Mutating a nanobody against ribonuclease VapC

The target was ribonuclease VapC from Nostocales, possibly a single domain of it: MRYLLDTNACIVYLNRPMSGVRRRLESLSPSDIAVCSVVKAELFYGAMRSHNPTRTLALQEAFLNNFVSLPFDDQAARIFGTIRAELGTLGTPIGPYDLQIAAIKSGE

The starting nanobody, numbered sequentially along its chain: QVQLVESGGGLVQAGGSLRLSCAASGSDIEDLISGWYRQAPGKQRELVAAINAYGRTEYADSVKGRFTLSRDNAKNTVYLQMNSLKPEDTAVYYCNVNSPGSYWGQGTQVTVSS

All structures and changes in binding here came from prediction, not measurement.

Step 1 made E58→D in CDR2, which was predicted to diminish binding relative to the starting design, the first baseline. E58 had formed a salt bridge with target R16, rested against P17 and M18, and hydrogen-bonded to the M18 backbone. The shorter aspartate kept all of these, so the local contacts did not explain the drop. Farther away, binder P100 lost its contact with target Y13. Glutamate stayed.

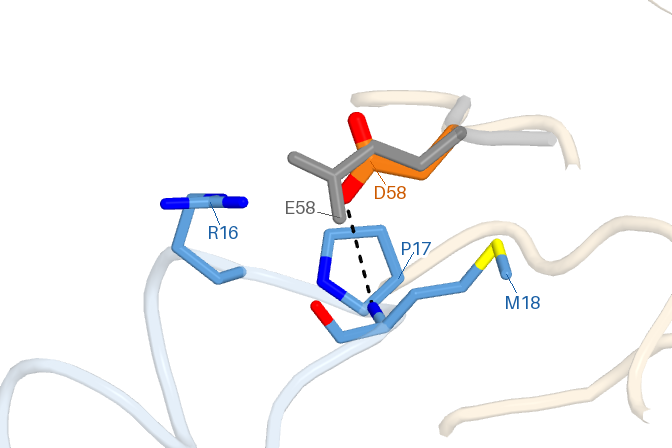
E58→D, with the old side chain in gray, the new one in orange, and target R16, P17 and M18 in blue. These views use one predicted model apiece and draw its polar contacts as dashes; the description keeps to bonds found in a majority of the models.

Step 2, N98→P in CDR3, left the nanobody much less likely to bind, by the model. The asparagine had leaned on target Y13 and hydrogen-bonded to it, whereas the proline variant could not be placed reliably on the target. Proline restricts the backbone and has no amide hydrogen to donate, either of which may have upset the loop. It was discarded.

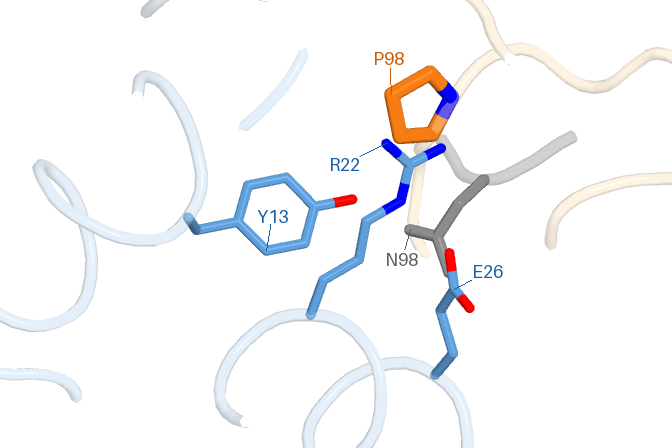
N98→P beside target Y13, R22 and E26.

In step 3, the CDR1 mutation I33→Y was predicted to destabilize the complex severely and was dropped. I33 had nestled against target Y13, P17 and R22. No dependable binding mode emerged with tyrosine, which suggested that a space suited to a branched aliphatic side chain could not take a larger ring.

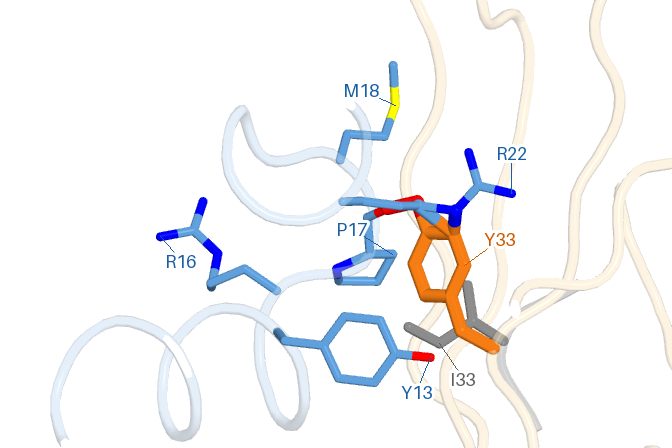
I33→Y among target Y13, R16, P17, M18 and R22.

Step 4 tried A53→S in CDR2, and the result was far inferior by the score. A53 had touched target L59 while its backbone hydrogen-bonded to target R55. The serine variant had no trustworthy pose to inspect, but its added hydroxyl may have been too bulky or too polar beside the leucine. The baseline stood.

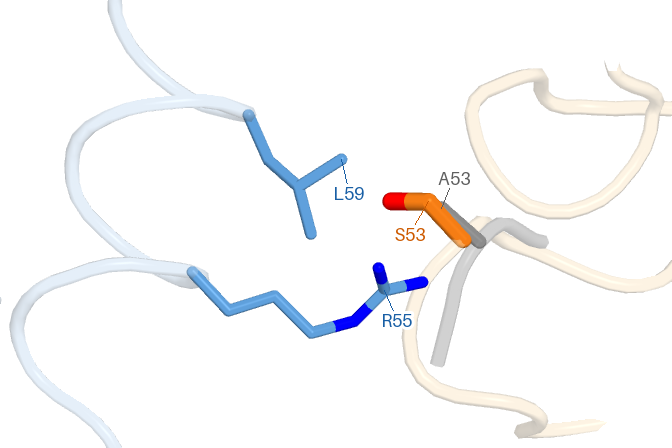
A53→S with target R55 and L59.

With P100→Y in CDR3, step 5 gave a design predicted to bind far more weakly. The proline had sat against target Y13, F63, N66 and F67, a largely aromatic patch well matched to a compact nonpolar ring. The model found no convincing arrangement for the tyrosine variant, perhaps because of its bulk or the loss of proline's hold on the loop. Proline was retained.

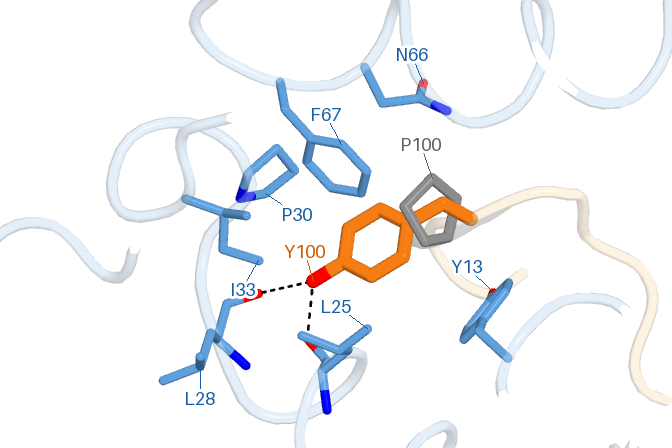
P100→Y near target residues including Y13, L25, P30, N66 and F67.

Step 6 combined I51→D and Y54→N in CDR2 with N96→K in CDR3; the set was predicted to diminish binding and was not kept. Position 51 stayed at the margin, grazing target P17 before and both P17 and R22 after. Y54 had lain against target L59, while N54 only brushed target N15. Position 96 traded a hydrogen bond to target R22 for a salt bridge with target E26. Elsewhere, binder D31 let go of target R55 and L59, and binder I33 of target P17. The new charge pair apparently did not offset the losses, though no single mutation could be blamed.

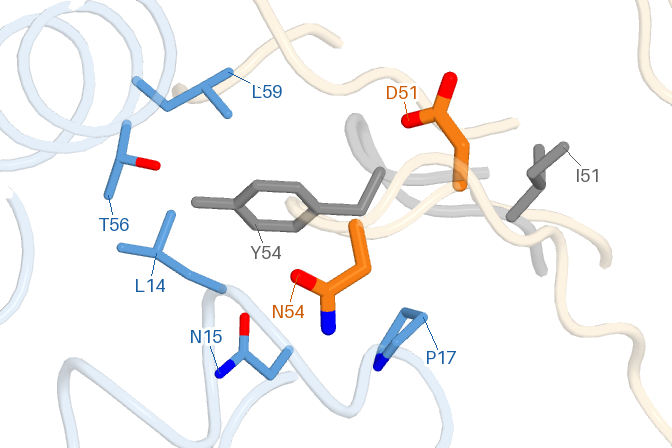
Y54→N and I51→D with target L14, N15, P17, T56 and L59.

Step 7, N98→G, left predicted binding about the same. Glycine gave up the asparagine's packing against target Y13 but hydrogen-bonded to that residue through its backbone. Binder S99 lost its backbone hydrogen bond to target N66, and binder P100 its contact with Y13. The asparagine side chain thus seemed dispensable, pointing to the backbone as the likelier trouble with proline. The baseline did not change.

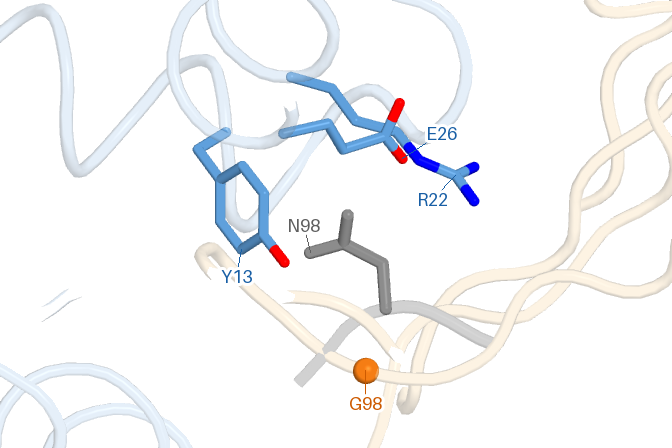
N98→G next to target Y13, R22 and E26.

Step 8 made N98→S, which was predicted to boost binding. Serine kept a hydrogen bond to target Y13 without the asparagine's packing, and binder framework residue L47 lost contact with target R22. A small polar side chain may have fitted the loop more comfortably than asparagine while being less flexible than glycine, but the contacts alone did not account for the gain. This design became the baseline.

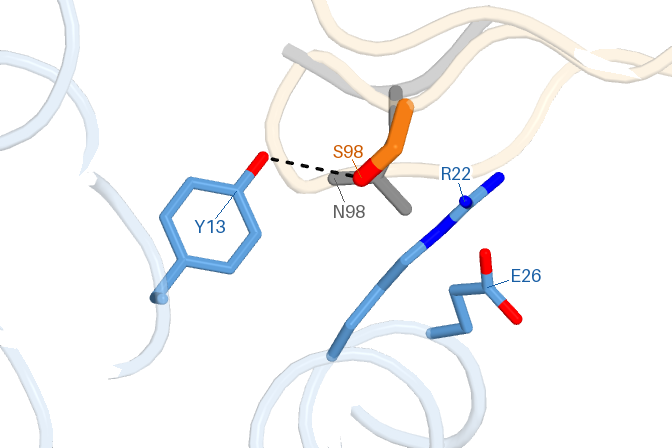
N98→S with target Y13, R22 and E26.

In step 9, Y54→F in CDR2 came out about level by the score. Tyrosine had contacted target L59, and phenylalanine reached L14 and T56 as well. A ring without a hydroxyl is a reasonable match for that mostly nonpolar surface, yet the wider contact brought no clear predicted benefit, and the mutation was not adopted at this step.

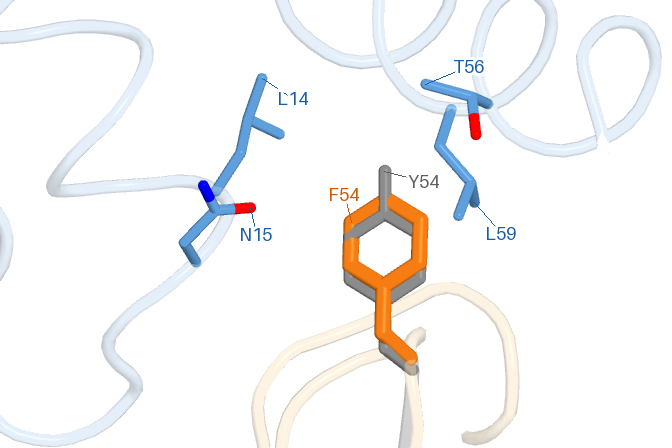
Y54→F against target L14, N15, T56 and L59.

Step 10 joined D31→L in CDR1 to A53→G and Y54→F in CDR2, and together they were predicted to stabilize the complex. Position 31 gave up its salt bridge with target R55, and the leucine settled onto A58, L59 and A62, a nonpolar face of a target helix. G53 kept the backbone hydrogen bond to R55 but lost alanine's contact with L59, while F54 again covered target L14, T56 and L59. Binder E30 exchanged its backbone hydrogen bond to R55 for packing and a salt bridge, and binder E58 gained packing against target R16.

Plausibly, leucine buried hydrophobic surface while E30 took over the charge pairing. Since Y54→F alone had been neutral, the gain probably needed at least one of the other mutations, whose effects were not separated. All three entered the baseline.

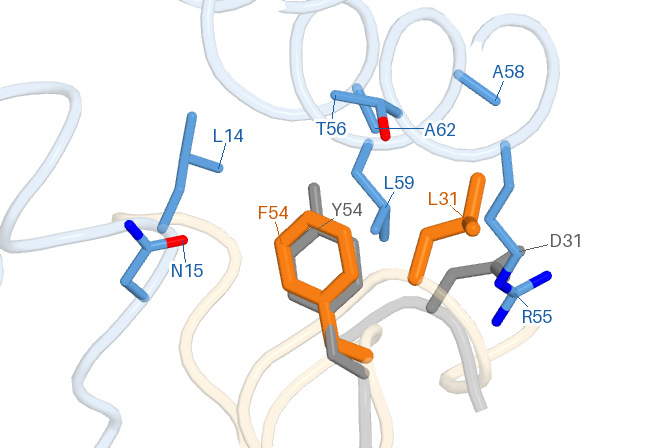
Y54→F and D31→L with target residues including L14, R55, T56, A58, L59 and A62.

Step 11 introduced N52→K and Y59→G in CDR2 with S102→N in CDR3, and the model rated the design much less likely to bind. N52 had hydrogen-bonded to the backbone of target L14 and N15 and rested on P17. Y59 had only skimmed target M18, and S102 had hydrogen-bonded to target E26. The variant's position on the target was too uncertain to read new contacts. A long, charged lysine would struggle to reproduce asparagine's close backbone bonds, but any of the three could have contributed. None was kept.

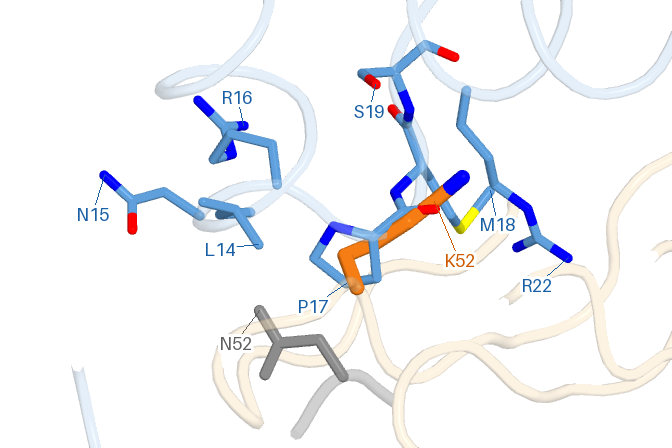
N52→K, laid onto the earlier design's pose, with target L14 through S19 and R22.

Step 12, R56→V in CDR2, made little difference to predicted binding. The arginine had lain against target R16 and P17, placing like charges close together. Valine removed that pairing and kept only the P17 contact, so relief from repulsion may have been offset by lost packing. Arginine remained.

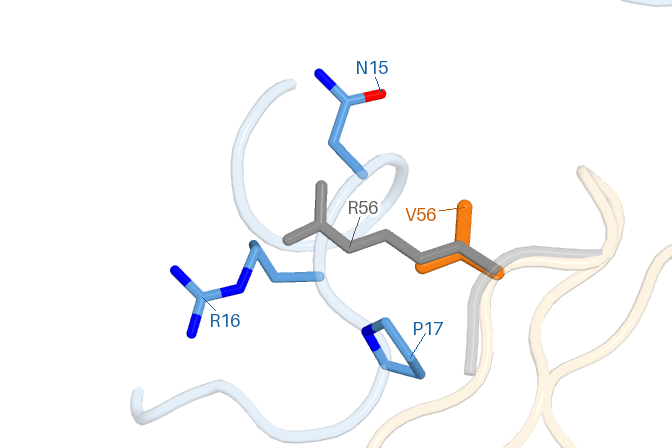
R56→V near target N15, R16 and P17.

After S99→G in CDR3, the design of step 13 was about as likely to bind as the baseline, by the model. Serine had by then been making only glancing contact with target N66, and glycine had no consistent partner. Binder S98 also lost its hydrogen bond to target Y13, suggesting that neither this bond nor the S99 side chain was essential. The mutation was set aside.

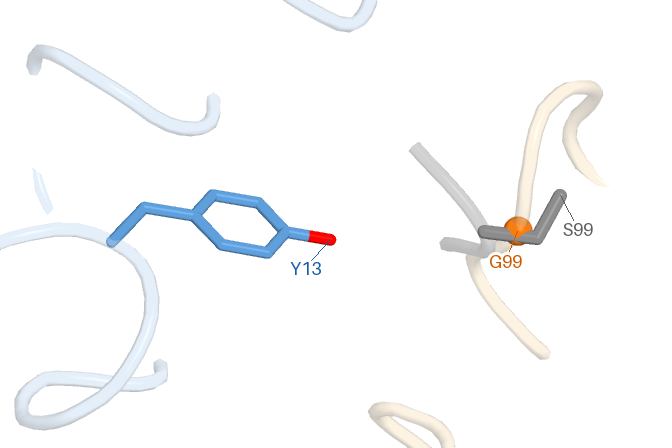
S99→G with target Y13.

Step 14 tested E30→D in CDR1, with essentially no effect on the predicted stability of the complex. Glutamate had both packed against target R55 and formed a salt bridge with it; aspartate kept just the salt bridge. Charge appeared to matter more than length here, unlike at binder position 58. E30 stayed.

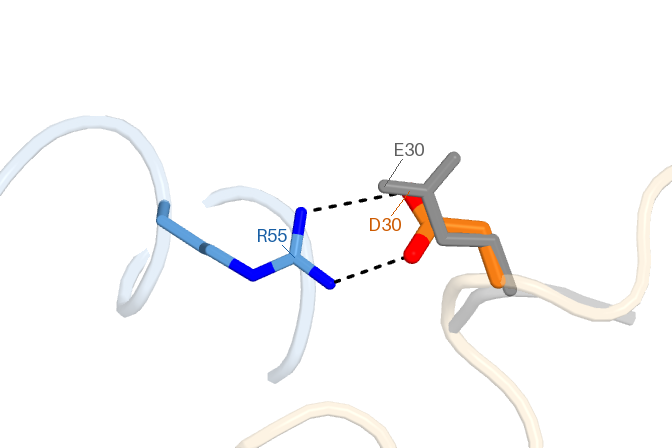
E30→D beside target R55.

In step 15, G101→I in CDR3 produced a nanobody predicted to bind more tightly. Glycine had made no lasting contact, whereas isoleucine reached target P30. Binder S98 lost its hydrogen bond to target Y13 and binder P100 its contact with target N66, but pairing a branched hydrophobic side chain with the target's proline ring seems to have outweighed those losses. I101 joined the baseline.

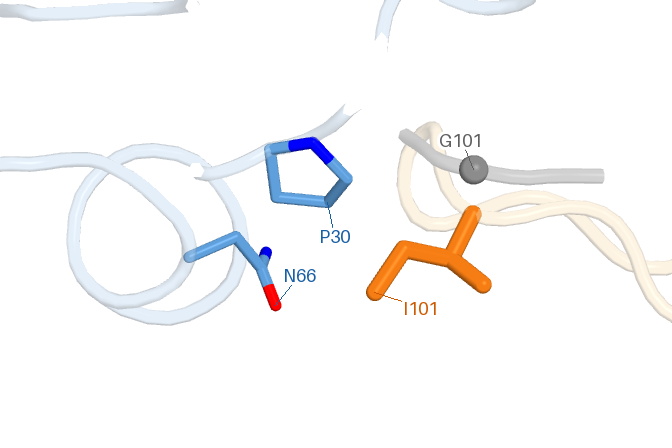
G101→I with target P30 and N66.

Step 16, N52→H in CDR2, was predicted to diminish binding sharply. Asparagine had hydrogen-bonded to the backbone of both target L14 and N15. Histidine kept the N15 bond and the contact with target P17 and pressed against N15, but the L14 bond was gone. Elsewhere, binder P100 gained contact with target E26. The larger ring probably could not match the geometry of the small amide, and the mutation was rejected.

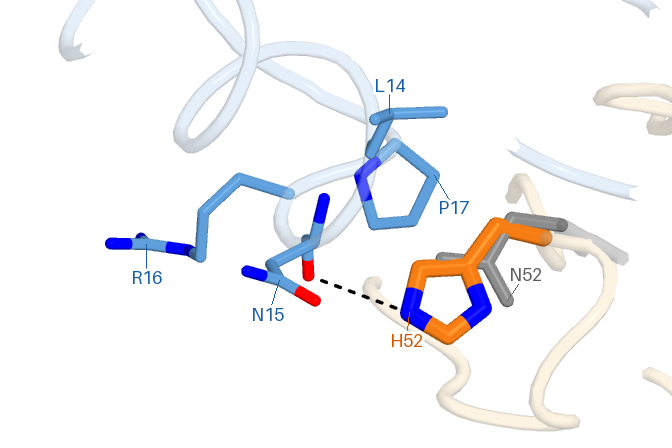
N52→H alongside target L14, N15, R16 and P17.

The best design was the baseline set in step 15, carrying D31→L, A53→G, Y54→F, N98→S and G101→I. It was far superior to the start by the score, and its interface was predicted with confidence.

Its sequence: QVQLVESGGGLVQAGGSLRLSCAASGSDIELLISGWYRQAPGKQRELVAAINGFGRTEYADSVKGRFTLSRDNAKNTVYLQMNSLKPEDTAVYYCNVSSPISYWGQGTQVTVSS

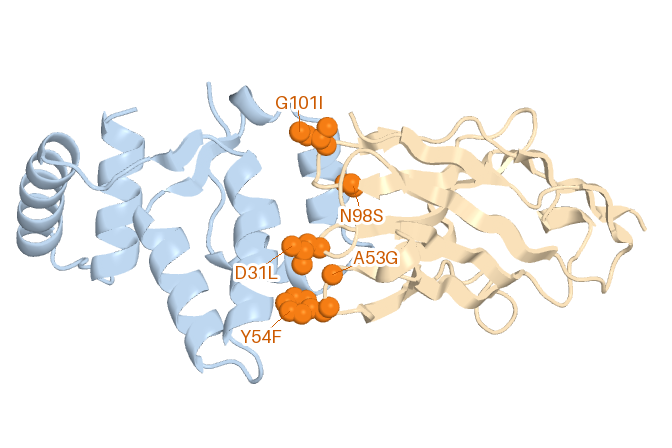
The whole final complex, with the target in pale blue, the binder in pale orange and the side chains that differ from the start as orange spheres.

Along the target's stretch from Y13 to M18, the predictions favored closely fitted side chains: asparagine at binder position 52 to bond with the backbone of L14 and N15, glutamate at 58 to engage R16 and M18, and isoleucine at 33 against Y13, P17 and nearby R22. On the target helix bearing R55 and L59, they favored an acid of either length at binder position 30, and the combination of leucine at 31, glycine at 53 and phenylalanine at 54. In CDR3 they favored proline at 100 against target Y13, L25, F63 and F67, hydrophobic isoleucine at 101 against target P30, and a small polar serine at 98, which in the final model hydrogen-bonded to target E26.

Binder positions 56 and 99 tolerated the smaller residues tried. The predictions weighed heavily against tyrosine at 33 or 100, histidine at 52, serine at 53 and proline at 98, and plainly against shortening the acid at 58. Overall, they favored covering the target's nonpolar helical surfaces while leaving the snug contacts around its P17 intact.